The site on this acyl carrier protein from Nonomuraea poses a mixed chemical problem. Hydrophobic side chains lie beside small polar residues and several carboxylates, so a binder must cover nonpolar surface while finding partners for groups that would otherwise face water. The binder here is an antibody Fv. All structures and binding outcomes come from computation, and none has been measured.

Target sequence: MKSEWERSLSRIWAEELGLNAADPHSDFFAAGGTSLQAVRLAGRVRRELRRDMEIDTLVEHPTLGALTAFLARGDSGPATPSRPA

Starting Fv: VH: QVQLQESGPGLVKPSETLSLTCTVSGYSISGPSYWGWIRQPPGKGLEWIGSIDYKRKTGYNPSLKTRVTISVDTSKNQFSLKLSSVTAADTAVYYCARNGHDGGEELASLLTDLGIWGQGTMVTVSS VL: QSALTQPPSASGSPGQSVTISCTGTSSDGIRLIWVSWYQQHPGKAPKLMIYETNKRPSGVPDRFSGSKSGNTASLTVSGLQAEDEADYYCSSLARGRRLVFGGGTKLTVL

In silico complex, binder last:
Amino acid sequence: MKSEWERSLSRIWAEELGLNAADPHSDFFAAGGTSLQAVRLAGRVRRELRRDMEIDTLVEHPTLGALTAFLARGDSGPATPSRPA
Amino acid sequence: QVQLQESGPGLVKPSETLSLTCTVSGYSISGPSYWGWIRQPPGKGLEWIGSIDYKRKTGYNPSLKTRVTISVDTSKNQFSLKLSSVTAADTAVYYCARNGHDGGEELASLLTDLGIWGQGTMVTVSS
Amino acid sequence: QSALTQPPSASGSPGQSVTISCTGTSSDGIRLIWVSWYQQHPGKAPKLMIYETNKRPSGVPDRFSGSKSGNTASLTVSGLQAEDEADYYCSSLARGRRLVFGGGTKLTVL
């Protein structure tokens, strides 16, 4: 059973990439994710899920499943502004 | 318009430290950006040295990492490169660069779109 | 020694098209994400021609196009002109906040 924040992350991922549903094996970059979409995704993760995330995080963990597993370790640090206002 | 200008000694003795400064005009170095150093030995390709962002997070080329320091001086609107223990292999044109293009500013963790470059400065390592 | 492999040279006649490849050669952090292409004329700084794999900055003619398939990115220069004779470099973001350049391709217009 997925937690509430994991369901929220899947929703944010799908919304930012324009997908009907998030596939945990889907790679952000192979799906054609843009730099602007990455900035918005990271910003929403920080703001809505209160988990520290930057574009570097996506480069290191480029699938939804890998990103979820990384963020589940819980200590991404406090959210920092990394997207334009 | 954002402009970058490299400055520093053109001649450095072996075993000493190469020290270069990039002066930024038309943009605050405290603004959201990545600032990079790239070099090109004569007749050879581009080699990324490293970068520093506005939060002072750095990335370095692993082959140079033990010898490289990149830093920012916000009061002078400059960023700098120090490369220690130089040899003749460090002879190159050195460029500073900023991410983005056309001078417009989107926050970029995008090291890959270096649209703004200095003119380059030749540094020769010679005894 | 580059983690990105480019052919050392390419050539074409005026009006033809040429494609330059850029292939990732390491599995350990090079994924060809948001590939950029740079043009460099002798004695000049590199100029950004393509970013994010297939986008052009303002002022770059649309005869320069980029694409990617698998672990290979391509720059296509169509309608070759004499001023397209230059060195071309690809670059990609890599793990650990690294930027990697390809070895470069010298394009000759015959």

Binder residues are marked heavy or light, and unmarked residues belong to the target. Numbering is sequential along each chain. Each trial is compared with the parent sequence, the best design up to that point.

In trial 1, after heavy G100K, heavy S109G and light R95Q, the binder is predicted to bind tighter. Light Q95, in CDR-L3, rests against E60 as the arginine does and adds a hydrogen bond to its backbone. Neither new CDR-H3 residue makes steady contact, but the pose shifts, bringing heavy L107 onto S35 and V39 and heavy L110 onto D56 at the cost of some light-chain packing. The credit cannot be divided, and all three swaps enter the parent sequence.

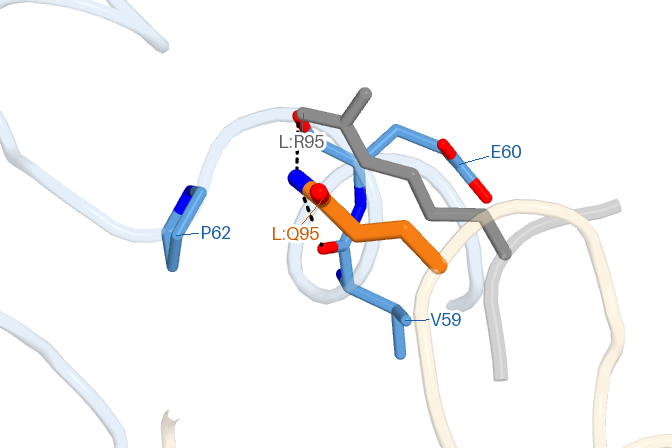
Light R95Q is shown with the old side chain in gray, the new one in orange, and target V59, E60 and P62 in blue. Throughout, dashed lines are the polar contacts of just the one model drawn; a bond that most other predictions lack is treated as absent in the text.

In trial 2, per the model, light W34F probably impairs recognition severely. The CDR-L1 tryptophan covers F29, T34, S35 and A38 and hydrogen-bonds to the G33 backbone, whereas phenylalanine reaches only F29 and S35. The smaller ring and the missing indole NH are the likely causes. Tryptophan stays.

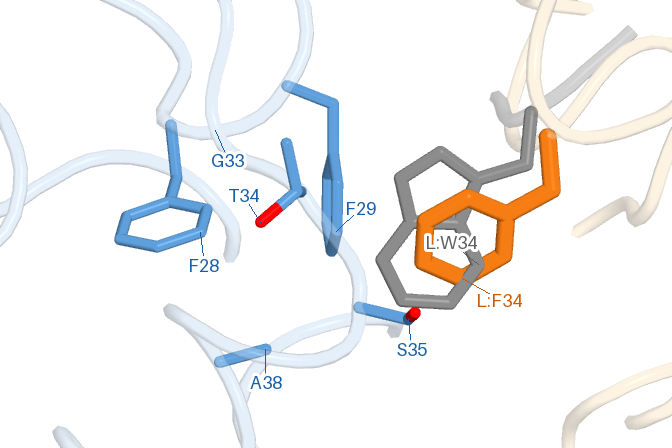
Light W34F is shown with target F29, G33, T34, S35 and A38.

In trial 3, the variant with heavy L107Y, light E52P and light R97Y forms a much looser predicted complex than the parent sequence. Proline in CDR-L2 loses the glutamate's hydrogen bonds to S35, and light Y97 replaces a D56 salt bridge with packing against I55 and D56. As the pose shifts, heavy Y107 meets L36 in place of S35, V39 and I55. Any of these changes could contribute, and none is kept.

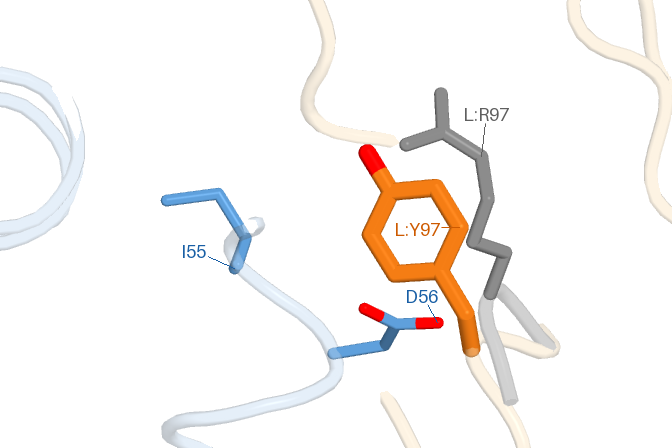
Light R97Y is shown with target I55 and D56, the old binder overlaid on the new pose.

In trial 4, the expectation is that light R31L, L93Y and A94S greatly weaken binding. Leucine in CDR-L1 gives up the arginine's salt bridge to D27 and its contact with P62. In CDR-L3, light Y93 keeps V59 and gains a hydrogen bond to D56, while light S94 has no steady partner. The pose moves, and the new bond apparently cannot offset the losses. The swaps are dropped.

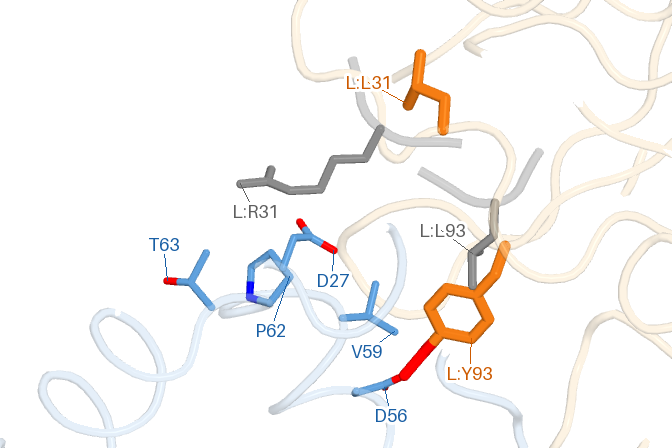
Light L93Y and R31L are shown with target D27, D56, V59 and P62.

In trial 5, after heavy L107Y alone, the binder is predicted to bind more loosely. Leucine spans S35, V39 and I55, but tyrosine retains only S35, and nearby heavy L110 loses D56. A long, flat ring probably fits this helical surface less well than a branched aliphatic group. Leucine stays.

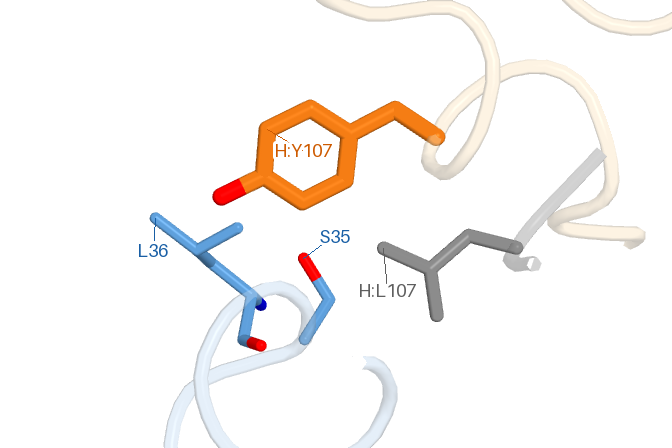
Heavy L107Y is shown with target S35 and L36, the old binder overlaid on the new pose.

In trial 6, per the model, light L32G, G96S and R97A probably impair recognition severely. In the parent sequence, light L32 grazes F29, the light G96 backbone hydrogen-bonds to E60, and light R97 pairs with D56. Alanine cannot supply that charge, but the variant cannot be placed reliably on the target, so its contacts are unknown. All three swaps are discarded.

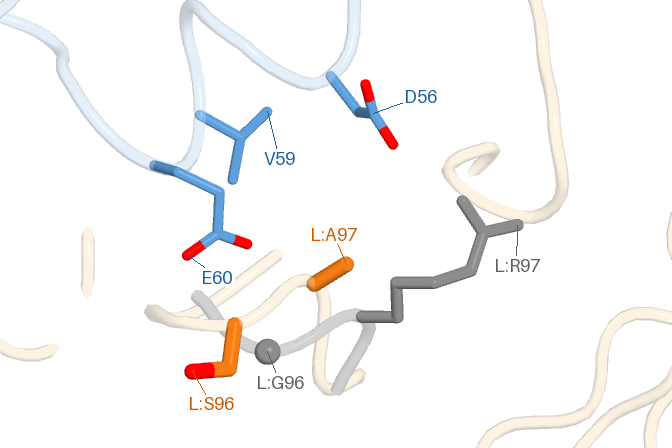
Light R97A and G96S are overlaid on the earlier pose beside target D56, V59 and E60.

In trial 7, the light A94Y variant forms a looser predicted complex than the parent sequence. Both side chains only brush V59, so the contacts do not explain the loss. Alanine stays.

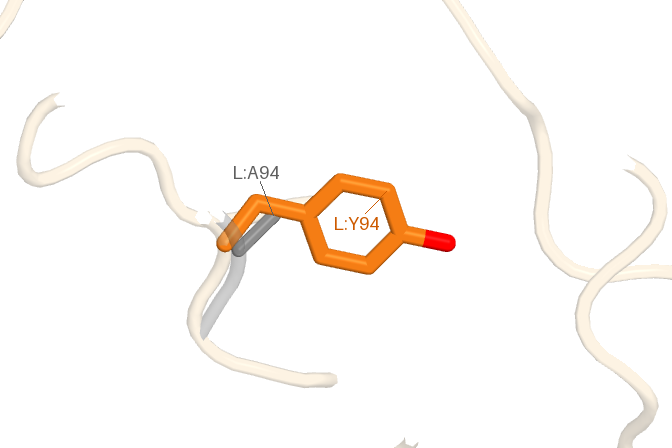
Light A94Y is shown with no target residue near enough to draw.

In trial 8, the expectation is that heavy L107I, light A94G and light G96N weaken binding. Heavy I107 lies against L36 and V39, leaving S35 and I55, and light G94 still only skims V59. Light N96 loses the backbone hydrogen bond to E60, while light Q95 loses its own bond and light L93 leaves V59. Moving a glycine may reshape CDR-L3, although the effects are not separated here. The parent sequence stands.

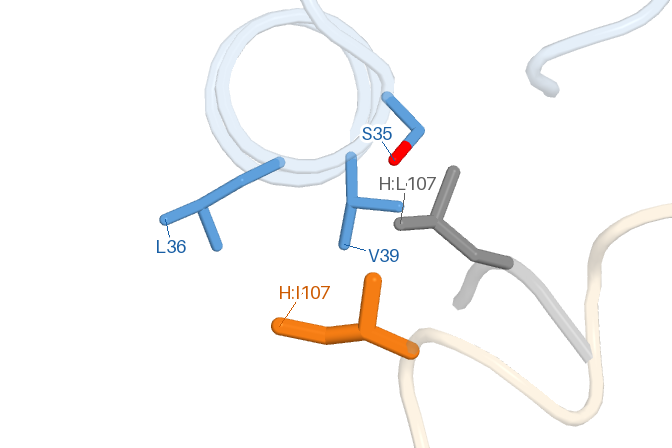
Heavy L107I is shown with target S35, L36 and V39, the old binder overlaid on the new pose.

In trial 9, after light T53D, the binder is predicted to bind tighter. This CDR-L2 threonine has no steady contact, and aspartate only grazes F29. Its neighbor, light E52, now settles against S35, to which it already hydrogen-bonds, so the benefit may be indirect. The swap is carried forward.

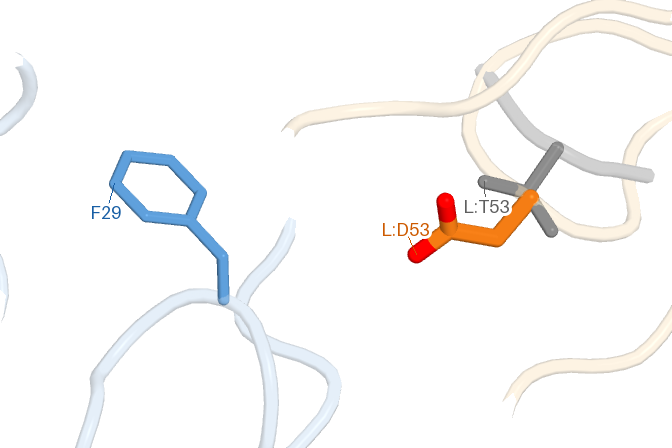
Light T53D is shown with target F29.

In trial 10, per the model, heavy E106D, light D53E and light A94F probably impair recognition. Heavy E106, in CDR-H3, forms a salt bridge with R46 that aspartate loses, plausibly because it is one methylene shorter. Light E53 no longer touches F29, light E52 loses its packing against S35, and light F94 still only brushes V59. The blame cannot be assigned to one swap, and none is kept.

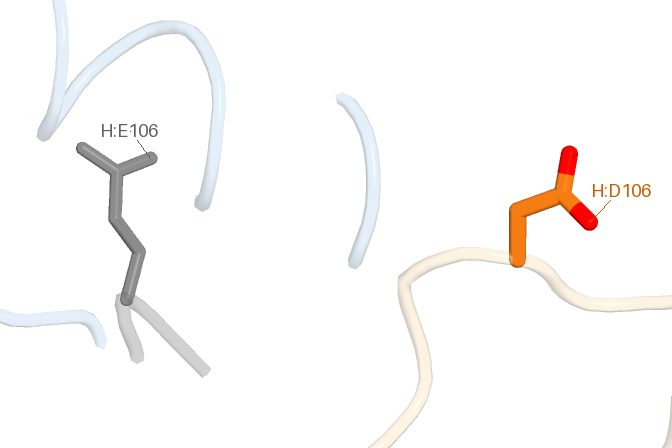
Heavy E106D is shown with the old binder overlaid on the new pose and no target residue near enough to draw.

In trial 11, the light L32F variant forms a much looser predicted complex than the parent sequence. Leucine makes only glancing contact with F29, and phenylalanine has no steady partner. The pose shifts, however, and light R31 trades its D27 salt bridge for hydrogen bonds to the V59 and E60 backbones, while framework residue light K68 loses its bond to the F29 backbone. Leucine may help position CDR-L1, and it stays.

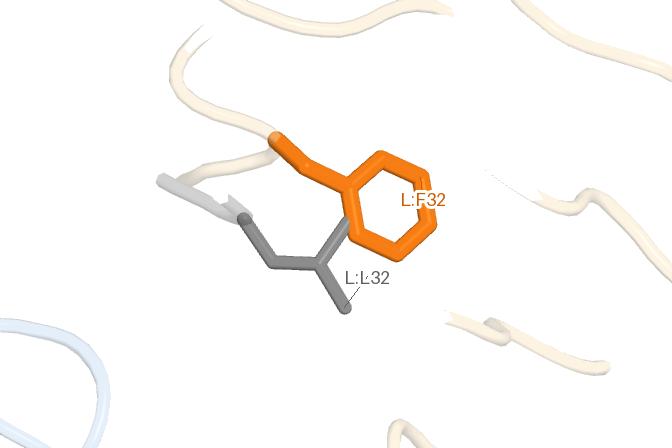
Light L32F is shown with no target residue near enough to draw.

In trial 12, the expectation is that light L93I leaves binding about unchanged. Both isomers rest against V59, suggesting that this hydrophobic contact accepts either branching pattern. The parent sequence keeps leucine.

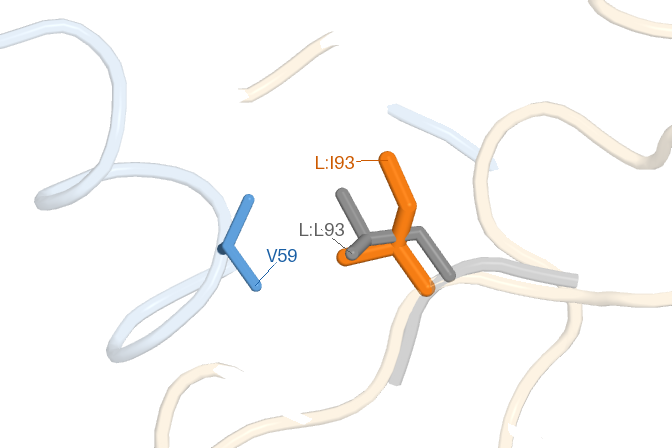
Light L93I is shown with target V59.

In trial 13, after heavy L110I, the binder is predicted to bind tighter. This CDR-H3 position lies against I55 and D56 both before and after the swap. Beta branching may improve the fit or steady the loop, but the contacts alone do not explain the gain. Isoleucine joins the parent sequence.

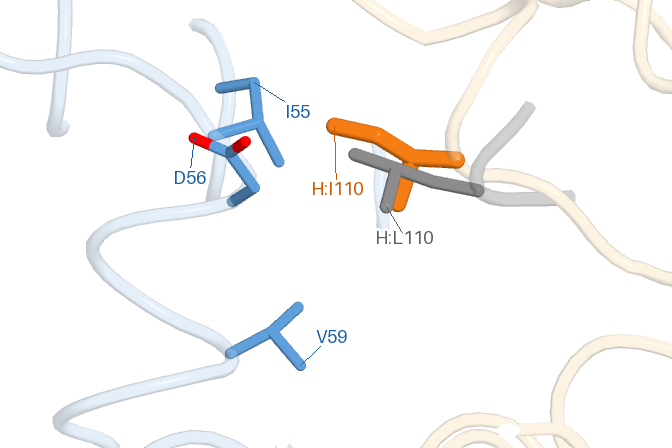
Heavy L110I is shown with target I55, D56 and V59.

In trial 14, per the model, heavy K55Y, light L93P and light Q95F probably impair recognition severely. In the parent sequence, heavy K55 in CDR-H2 has no steady contact, light L93 covers V59, and light Q95 hydrogen-bonds to the E60 backbone. Proline may distort CDR-L3, and phenylalanine lacks the glutamine amide, but no dependable pose emerges to check either idea. The swaps are dropped.

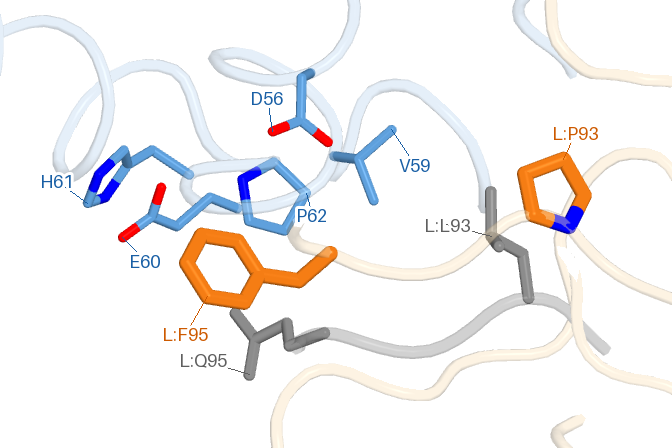
Light Q95F and L93P are shown with target D56, V59, E60, H61 and P62.

In trial 15, the heavy Y54H variant forms a predicted complex about as tight as that of the parent sequence. Neither ring at this CDR-H2 position steadily touches the target, which is consistent with the neutral result. Tyrosine stays.

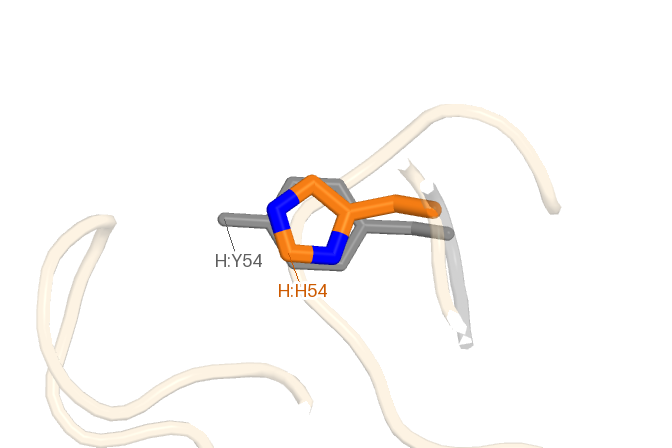
Heavy Y54H is shown with no target residue near enough to draw.

In trial 16, the expectation is that heavy K57Y, light L32I and light R97P greatly weaken binding. Heavy K57, in CDR-H2, forms salt bridges with E54 and D56, whereas tyrosine lies against R83 in a shifted pose. Light P97 loses the other bridge to D56, and light I32 loses the slight contact with F29. Removing both positive partners from this acidic patch is a plausible cause, though not an isolated one. The parent sequence stands.

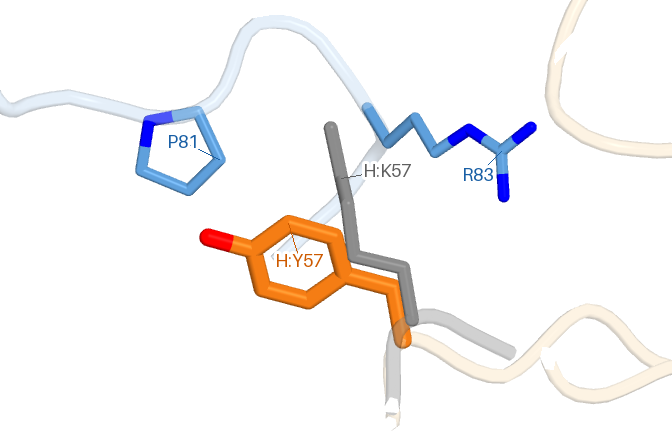
Heavy K57Y is shown with target P81 and R83, the old binder overlaid on the new pose.

In trial 17, after heavy L107I alone, the binder is predicted to bind about as before. Isoleucine covers S35, V39 and I55 just as leucine does. This hints that the light-chain swaps account for the loss in trial 8, although the parent sequence has changed since then. Leucine is retained.

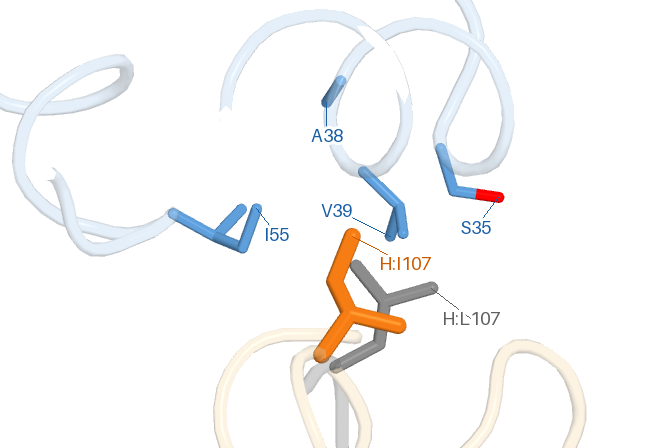
Heavy L107I is shown with target S35, A38, V39 and I55.

In trial 18, per the model, heavy L107N, light W34F and light L93F probably impair recognition severely. The polar asparagine keeps only a faint contact with V39. In a shifted pose, light F34 meets S35 and I55 but loses F29, T34, A38 and the G33 hydrogen bond, while light F93 touches D56 as well as V59. Trial 2 suggests that losing the tryptophan could be enough. None of the swaps is kept.

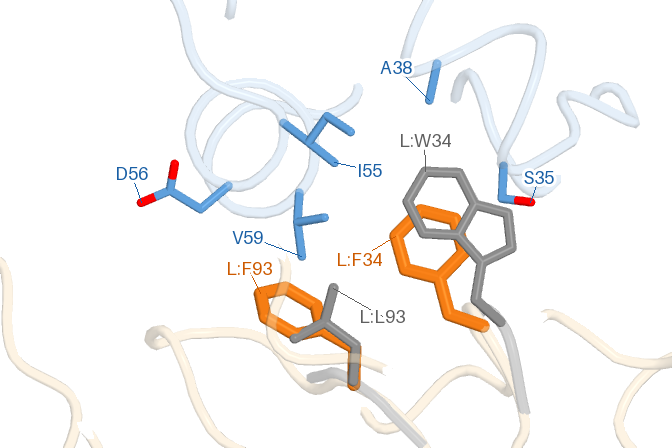
Light W34F and L93F are shown with target S35, A38, I55, D56 and V59, the old binder overlaid on the new pose.

The best design is the one from trial 13, carrying heavy G100K, S109G and L110I with light T53D and R95Q. It is predicted to bind far better than the starting Fv, and its interface is modelled with confidence.

Final Fv: VH: QVQLQESGPGLVKPSETLSLTCTVSGYSISGPSYWGWIRQPPGKGLEWIGSIDYKRKTGYNPSLKTRVTISVDTSKNQFSLKLSSVTAADTAVYYCARNKHDGGEELAGILTDLGIWGQGTMVTVSS VL: QSALTQPPSASGSPGQSVTISCTGTSSDGIRLIWVSWYQQHPGKAPKLMIYEDNKRPSGVPDRFSGSKSGNTASLTVSGLQAEDEADYYCSSLAQGRRLVFGGGTKLTVL

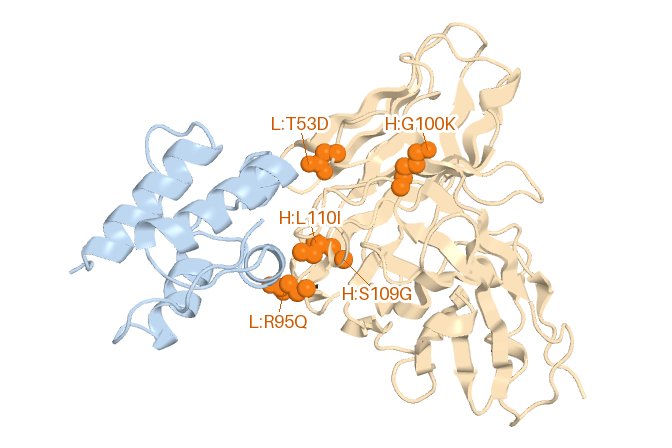
The final complex is shown with the target in pale blue, the binder in pale orange, and side chains that differ from the start as orange spheres.

For this target, the predictions favor a tryptophan at light 34 that covers the surface around F29 and S35 and hydrogen-bonds to the G33 backbone. They favor branched aliphatic side chains against V39, I55 and V59, with leucine or isoleucine at heavy 107 and light 93, and isoleucine at heavy 110. At the margins, they prefer light L32, light D53 and light A94, even though these hardly touch the target.

The favored design also keeps its polar partners, although the evidence for them comes from combined swaps. Heavy K57 and light R97 offer positive charge to the E54 and D56 patch, light R31 pairs with D27, and heavy E106 reaches R46. Light E52 hydrogen-bonds to S35, and light Q95 and light G96 to E60. The predictions argue against removing these partners, shrinking the tryptophan to phenylalanine, or placing aromatic rings at heavy 107, light 32 or light 94.